The starting design is a 66-residue minibinder that lays a strand and a helix against an N-acetyltransferase from Cyanophyceae. Plausible as they may seem, all structures and binding effects here are computed, not measured.

Target sequence: MKNLTIRVVKTEPELAAMLYQRWLVLRKPLGMPRGTESDRYDGNALHVIAVNLDPAVSASQSLLQPVIGSARLRELSPGVGSIAYVAVLPGFQHQGIGSALIQHLIELAKEQSFSQLRVMARASVIRFYQRFGFVARAETVNYLGTPHRFMDLNLNG

Starting design: GIKLIYLKEISEDPDYEIYVDSNNNIRIYDKETKKFVYSLPYSKIAKEVMKDYLKFVIKELKKEKK

The binder's fourth strand, from Tyr38 to Pro41, runs along the target's Asn52, Asp54, Val57 and Leu64 to Pro66. The binder's next loop and the start of its helix cover target Pro90 to Phe92. Further along, binder Asp52, Tyr53 and Phe56 meet the target helix bearing Tyr20, and the binder's helix ends beside target Leu64. Each mutant is made from the incumbent, the best design so far, and compared with it.

Is the mutant with Arg27 to Met and Ser43 to His predicted to be affinity-enhancing, affinity-reducing or neutral? Strongly affinity-reducing. In the incumbent, Arg27 grazes target Asp54 and Ala56, while Ser43 rests against target Gly91 and Phe92. The mutant cannot be placed reliably on the target. A histidine ring may crowd that loop, but the two edits cannot be separated.

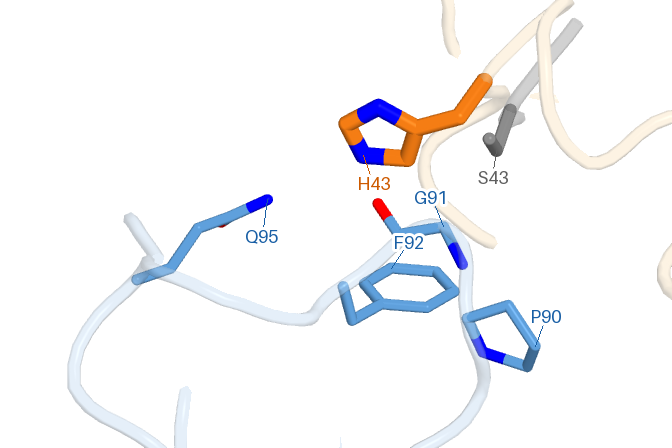
Ser43 to His near target Pro90, Gly91 and Phe92, with the old side chain gray, the new one orange and target residues blue. In every panel, a dashed line is a polar contact in that particular model; only those that persist from model to model count as bonds in the text.

Does Leu40 to Met give better predicted affinity than the incumbent has? Yes, far better, and this mutant becomes the incumbent. Both side chains, on the fourth strand, touch target Pro66. Nearby, the backbone of binder Ser39 gains a hydrogen bond to target Gln61, while Ser39 gives up target Asp54 and binder Tyr38 gives up target Gln65. Unbranched, flexible methionine may let the strand settle more comfortably.

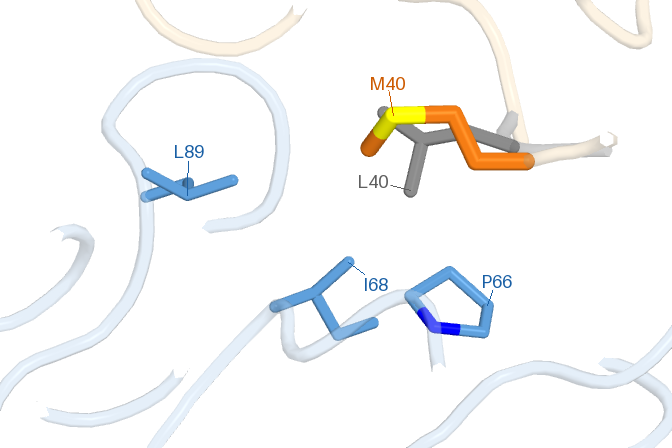
Leu40 to Met beside target Pro66, Ile68 and Leu89.

Does combining Ile18 to Val, Ile45 to Ala, Glu60 to Met and Glu64 to Leu improve predicted binding? Yes, and all four edits carry forward. Positions 18 and 45 make no lasting target contact. In the helix, Met60 keeps glutamate's contact with target Leu64 and adds Pro13 and Ala16. Binder Leu64 lies against target Pro13 and Leu64, where glutamate only brushed the surface. Ser39 loses its new hydrogen bond. Nonpolar side chains probably suit this greasy patch better than charges, though no edit is isolated.

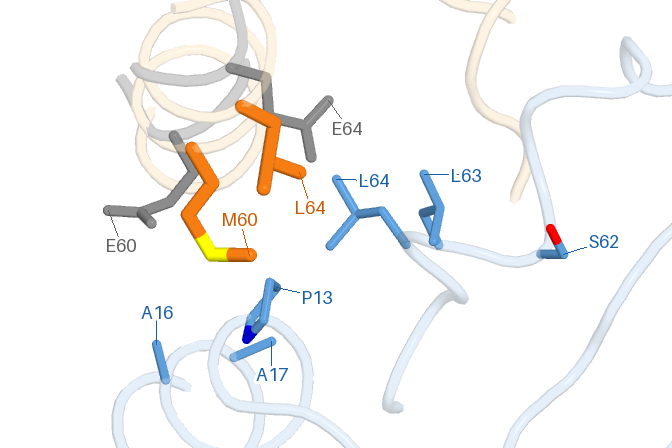
Glu60 to Met and Glu64 to Leu near target Pro13, Ala16, Leu63 and Leu64.

Claim: the mutant with Tyr6 to Phe, Tyr38 to Phe, Lys55 to Ser and Phe56 to Tyr is a better predicted binder. Agree or disagree? Disagree; it fares far worse. Positions 6 and 55 stay clear of the target, and Phe38 keeps target Leu64 and Pro66. Tyr56 still touches target Ala17 and Tyr20 but trades packing on Ala16 for a hydrogen bond to its backbone, and binder Met60 loses target Pro13. The added hydroxyl may disturb the helix's fit, though the other edits could contribute.

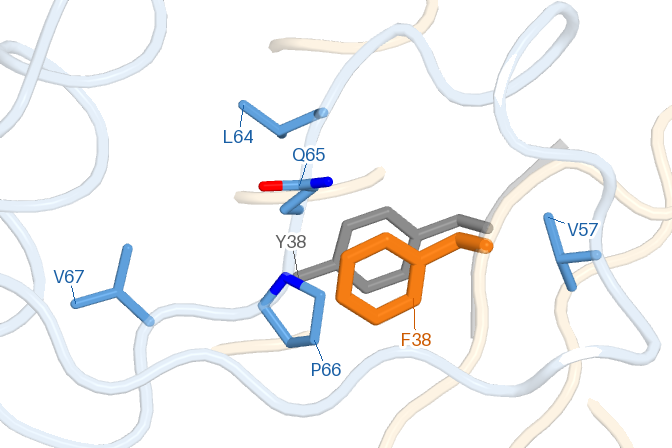
Tyr38 to Phe beside target Leu64, Gln65 and Pro66.

Would the Glu9 to Asp mutant be expected to outcompete the incumbent? Plausibly not; they look evenly matched, and the incumbent stays. This loop position keeps its negative charge, and neither side chain holds a target contact.

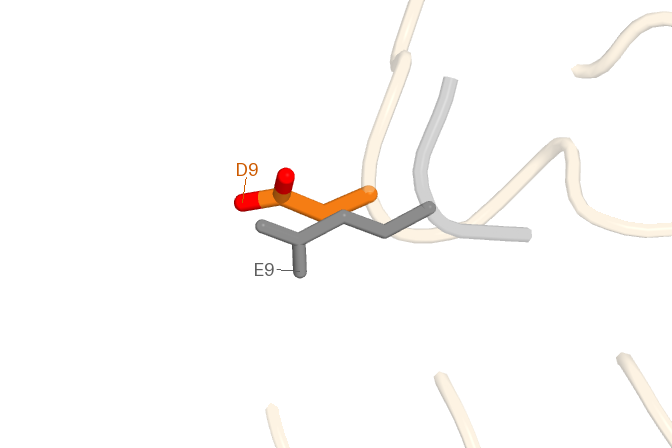
Glu9 to Asp, with no target residue close enough to draw.

Should Met40 to Leu be classed as raising, lowering or preserving predicted affinity? Lowering it. The restored leucine now contacts target Ile68 and Phe92 instead of Pro66. Methionine has won in both directions, which suggests that shape matters here as well as hydrophobicity.

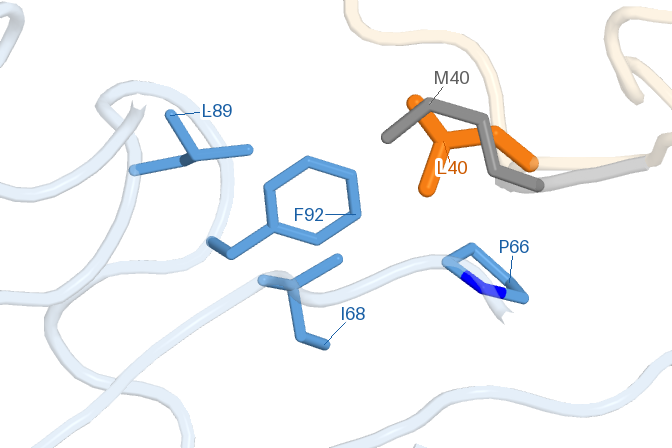
Met40 to Leu among target Pro66, Ile68, Leu89 and Phe92.

Does Val49 to Leu give the binder better modelled affinity? No, poorer. Early in the helix, valine touches target Pro90; leucine keeps that contact and reaches target Leu24 and Leu89, but binder Ala46 loses Pro90. Leucine may nudge the neighboring loop away, so added contacts need not mean a better fit.

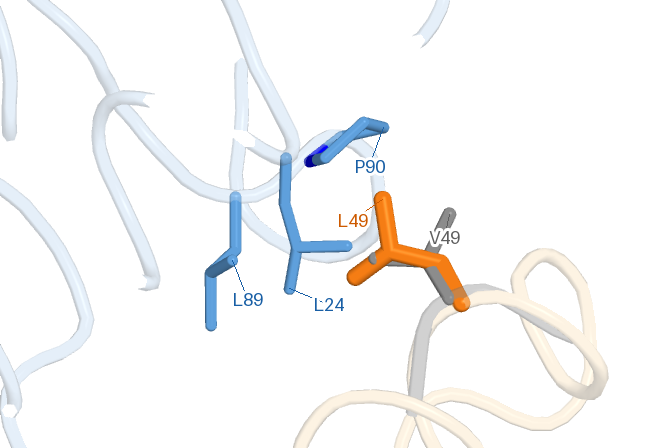
Val49 to Leu near target Leu24, Leu89 and Pro90.

Does pairing Val49 to Glu with Leu61 to Ile represent an improvement? No; predicted binding is neither better nor worse, so neither edit is kept. Glu49 touches target Pro90 and Leu24, while binder Tyr53 loses Leu24. Ile61 leaves target Leu64 and only skims Leu63. In this pairing at least, position 49 tolerates a longer, charged side chain, perhaps because its tip can stay in water.

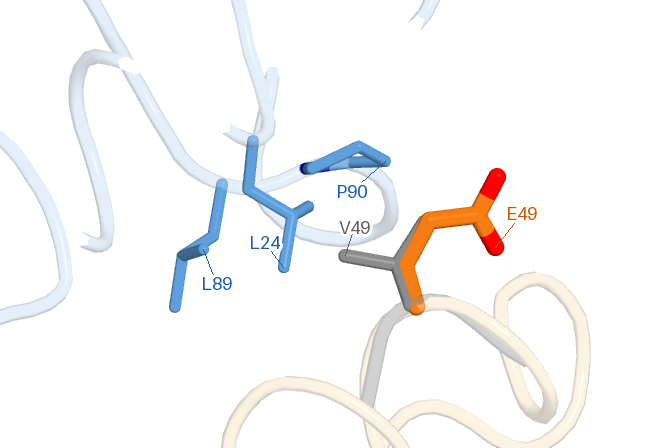
Val49 to Glu near target Leu24, Leu89 and Pro90.

Claim: Phe36 to Ile, Ala46 to Val, Val57 to Leu and Leu61 to Met together make a better binder. Do the predictions agree? They disagree; it is much worse. Ile36 closes on target Val57 and forms a backbone hydrogen bond with Ser58, Val46 adds target Gly91, and Leu57 presses on target Leu64, which Met61 abandons. The strand gains further contacts, but binder Tyr38, Pro41 and Val49 lose target Leu64, Asn52 and Pro90, respectively. The binder seems to shift into a poorer fit, with no single edit identifiable as the cause.

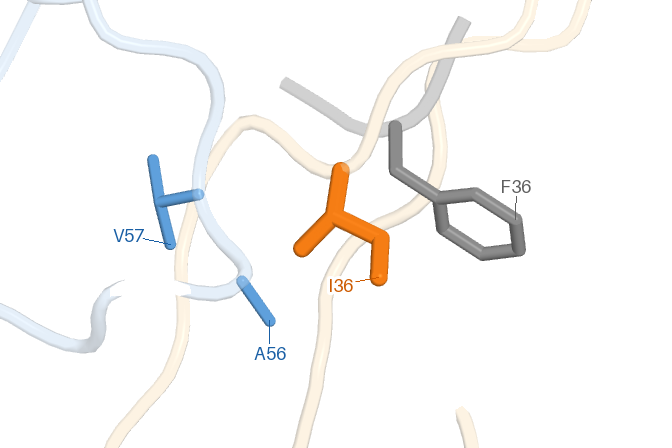
Phe36 to Ile beside target Ala56 and Val57.

Would the binder with Leu64 to Ser be predicted to outcompete the incumbent? No, it would plausibly lose. Leucine covers target Pro13 and Leu64, whereas serine holds no target contact. A small polar side chain presumably leaves that nonpolar patch exposed.

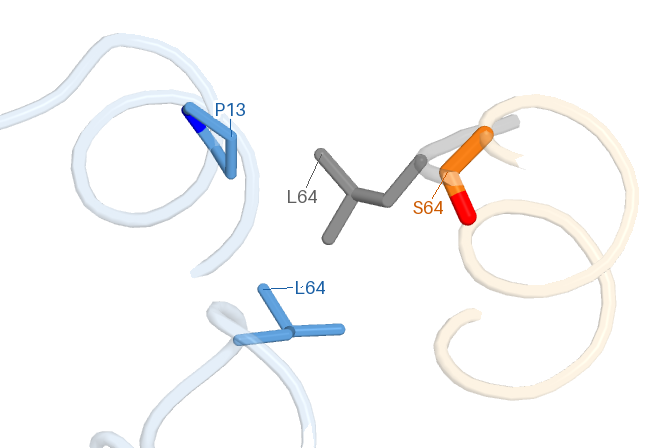
Binder Leu64 to Ser near target Pro13 and Leu64.

How should the predicted effect of Phe36 to Tyr, Tyr53 to Asp, Phe56 to Met and Met60 to Pro be classified? Strongly affinity-reducing. No dependable bound arrangement emerges. Phe36 only grazes target Val57 in the incumbent, but Tyr53 touches target Gln21 and Leu24 and hydrogen-bonds to the Val67 backbone, while Phe56 and Met60 cover the target helix around Ala16. Removing two aromatic rings and putting proline in a helix could each do harm.

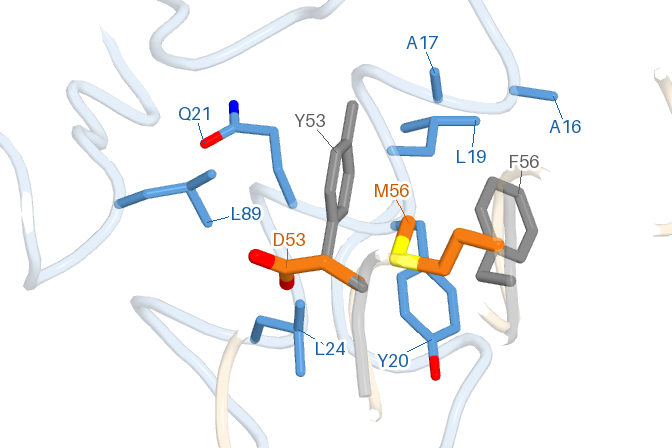
Tyr53 to Asp and Phe56 to Met, laid onto the incumbent's pose near target Ala16, Tyr20, Gln21 and Leu24.

Do Phe36 to Tyr, Met40 to Ile, Tyr42 to Phe and Phe56 to Val together give better computed affinity? No, far poorer. The mutant's placement is again uncertain. Phe36 and Tyr42 have only glancing contacts to lose, so likelier causes are a branched residue at position 40, beside target Pro66, and a valine too short to replace Phe56 against target Ala16, Ala17 and Tyr20.

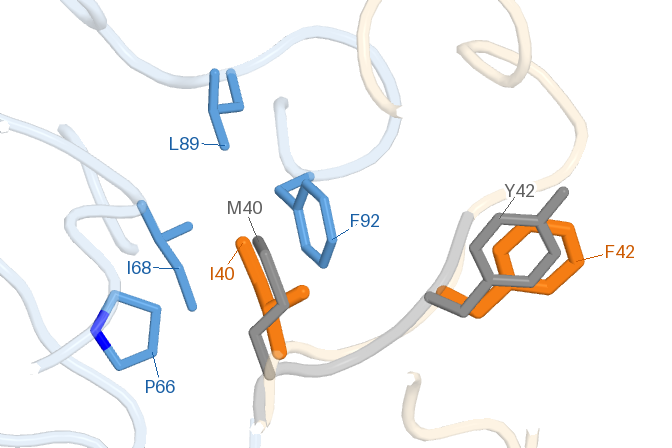
Met40 to Ile and Tyr42 to Phe near target Pro66, Ile68 and Phe92.

Is the mutant with Asn25 to Glu, Met40 to Glu, Met50 to Phe and Met60 to Asp a predicted improvement? No, a large regression. Its position on the target is unresolved. Glu40 and Asp60 put charges where methionines cover target Pro66 and Pro13, Glu25 could repel target Asp54, and Phe50 adds bulk where methionine meets target Phe92. Any of these might contribute.

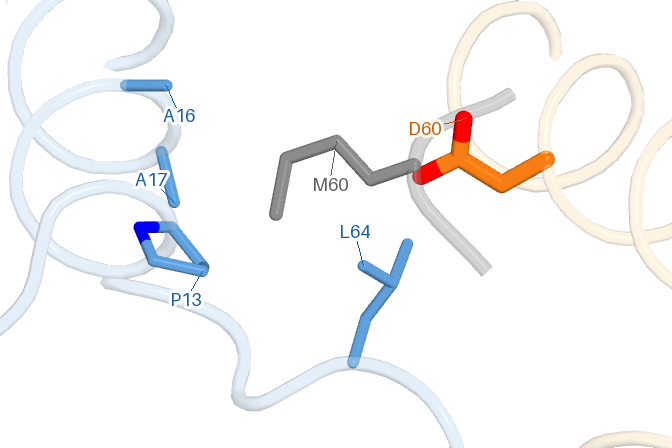
Met60 to Asp near target Pro13, Ala16 and Leu64.

Claim: Val49 to Tyr with Leu64 to Val improves modelled binding. Agree or disagree? Disagree; it is predicted to bind far worse. Tyr49 keeps target Pro90 and adds Leu24, while Val64 touches target Leu63 instead of Pro13 and Leu64. Losing Pro13 echoes the serine mutant, though the bulky tyrosine may share the blame.

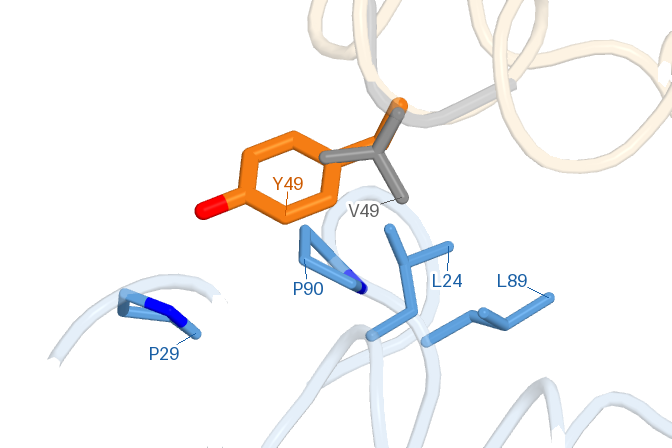
Val49 to Tyr near target Leu24, Leu89 and Pro90.

Would the mutant with Ile10 to Phe and Leu54 to Met outcompete the incumbent? Yes, the prediction is that it would, and it takes over as incumbent. Neither the loop position 10 nor the helix position 54 holds a target contact, before or after. Binder Tyr53 gains target Tyr20, and Met60 loses target Leu64. The contacts do not explain the gain; altered packing within the binder is one possibility.

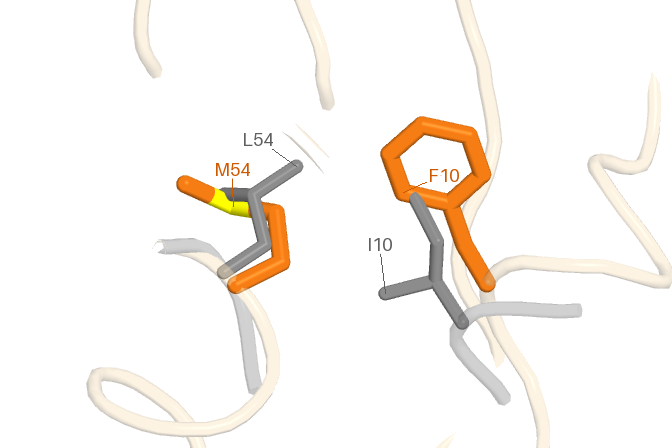
Ile10 to Phe and Leu54 to Met, with no target residue close enough to draw.

Are Val37 to Ile, Pro41 to Ala, Phe56 to Tyr and Leu64 to Val, taken together, predicted to enhance affinity, reduce it or leave it alone? They reduce it sharply. Position 37 remains marginal, and Ala41 keeps target Asn52 and Phe92. Tyr56 again hydrogen-bonds to the target's Ala16 backbone, and Val64 lets go of target Pro13 and Leu63. Binder Met60 loses target Pro13 and Ala16, and Tyr53 loses target Leu89. The helix appears to loosen, with Tyr56 and Val64 both suspects.

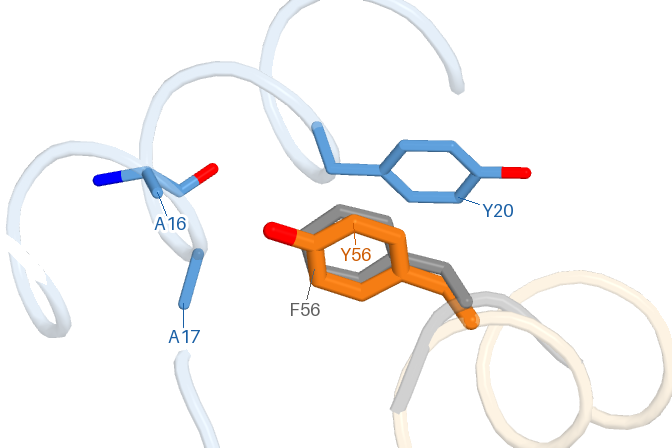
Phe56 to Tyr beside target Ala16, Ala17 and Tyr20.

Does the mutant with Ile2 to Glu, Glu12 to Lys, Ile58 to Val and Lys59 to Glu have better predicted affinity? No, about equal, and the incumbent stays. None of these loop and helix positions maintains a target contact, which probably explains why even charge reversals pass unnoticed.

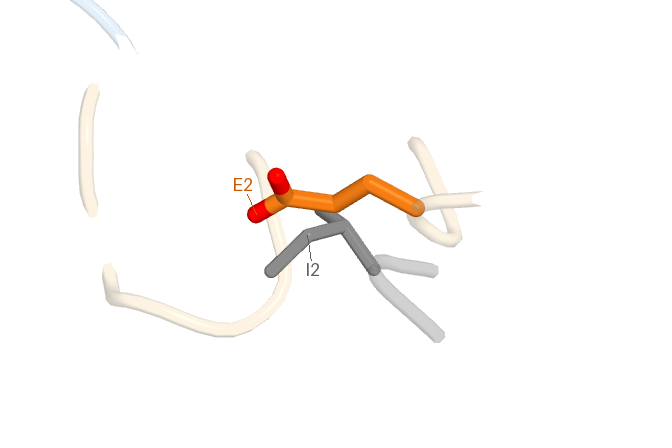
Ile2 to Glu, with no target residue close enough to draw.

Do Tyr42 to Arg, Ala46 to Leu, Tyr53 to Phe and Met60 to Ala add up to a predicted improvement? No, a severe regression. No trustworthy complex is found. Phenylalanine lacks the hydroxyl with which Tyr53 presumably bonds to the target's Val67 backbone, and alanine has little reach toward target Pro13 and Ala16. Leu46 and Arg42 may also crowd target Pro90 and Phe92. Their separate effects are unknown.

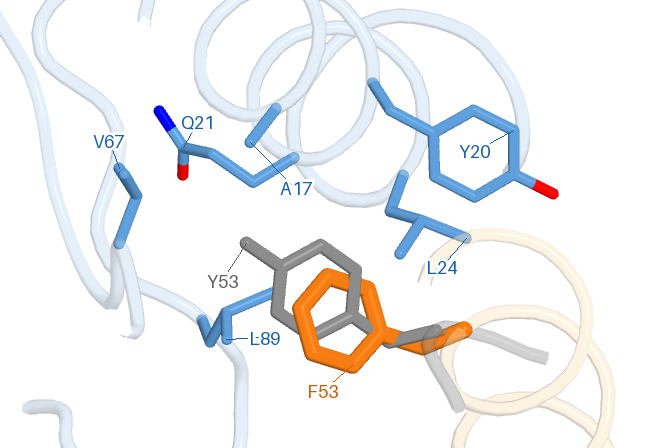
Tyr53 to Phe, laid onto the incumbent's pose near target Tyr20, Leu24, Val67 and Leu89.

Claim: Asp52 to Ser makes a better predicted binder. Agree or disagree? Disagree; it comes out worse. From the helix, aspartate hydrogen-bonds to target Tyr20, rests on Tyr20 and Leu24, and forms a salt bridge with Lys28. Serine still hydrogen-bonds to Tyr20 but loses the packing and the salt bridge, and binder Tyr53 loses target Gln21. Hydrogen bonding alone apparently cannot replace aspartate's charge and reach.

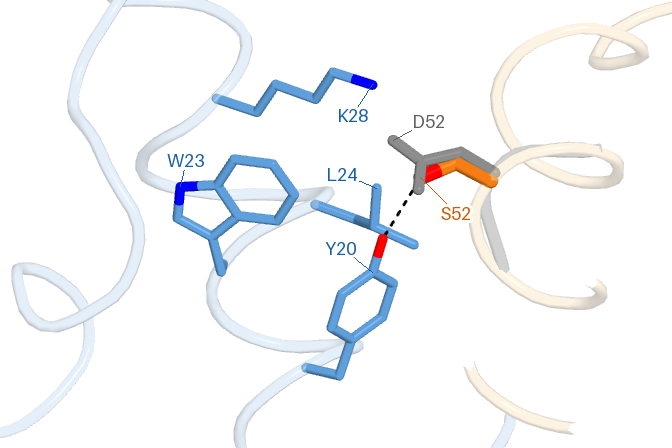
Asp52 to Ser near target Tyr20, Leu24 and Lys28.

The best design overall is the incumbent carrying Ile10 to Phe, Ile18 to Val, Leu40 to Met, Ile45 to Ala, Leu54 to Met, Glu60 to Met and Glu64 to Leu. Its interface is confidently modelled, and it is predicted to bind far better than the start.

Final design: GIKLIYLKEFSEDPDYEVYVDSNNNIRIYDKETKKFVYSMPYSKAAKEVMKDYMKFVIKMLKKLKK

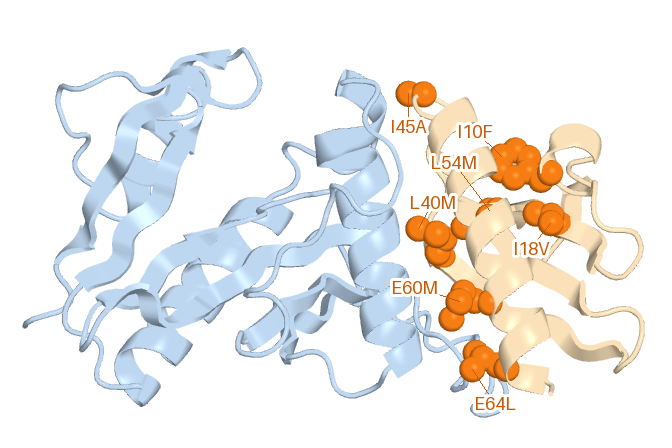
The whole final complex, with the target pale blue, the binder pale orange and side chains that differ from the start as orange spheres.

Against this target, the predictions favor a largely nonpolar interface with a few well-placed polar groups. Single edits support flexible methionine at binder position 40 against target Pro66, aspartate at 52 beside target Tyr20 and Lys28, leucine at 64 over target Pro13, and valine rather than leucine at 49 against target Pro90. Combined edits suggest, less firmly, keeping Tyr53 for its packing and its bond to the target's Val67 backbone, Phe56 against target Ala16, Ala17 and Tyr20, Met60 against target Pro13 and Ala16, and small residues at 43 and 46 beside the target's Pro90 to Phe92 loop.

The predictions disfavor shortening binder Leu64 or removing the charge at 52. With less certainty, they also disfavor charges at 40 and 60, proline at 60, and an added hydroxyl or a smaller side chain at 56. Extra contacts alone are no guide to predicted binding, since they can come at the cost of a neighbor's.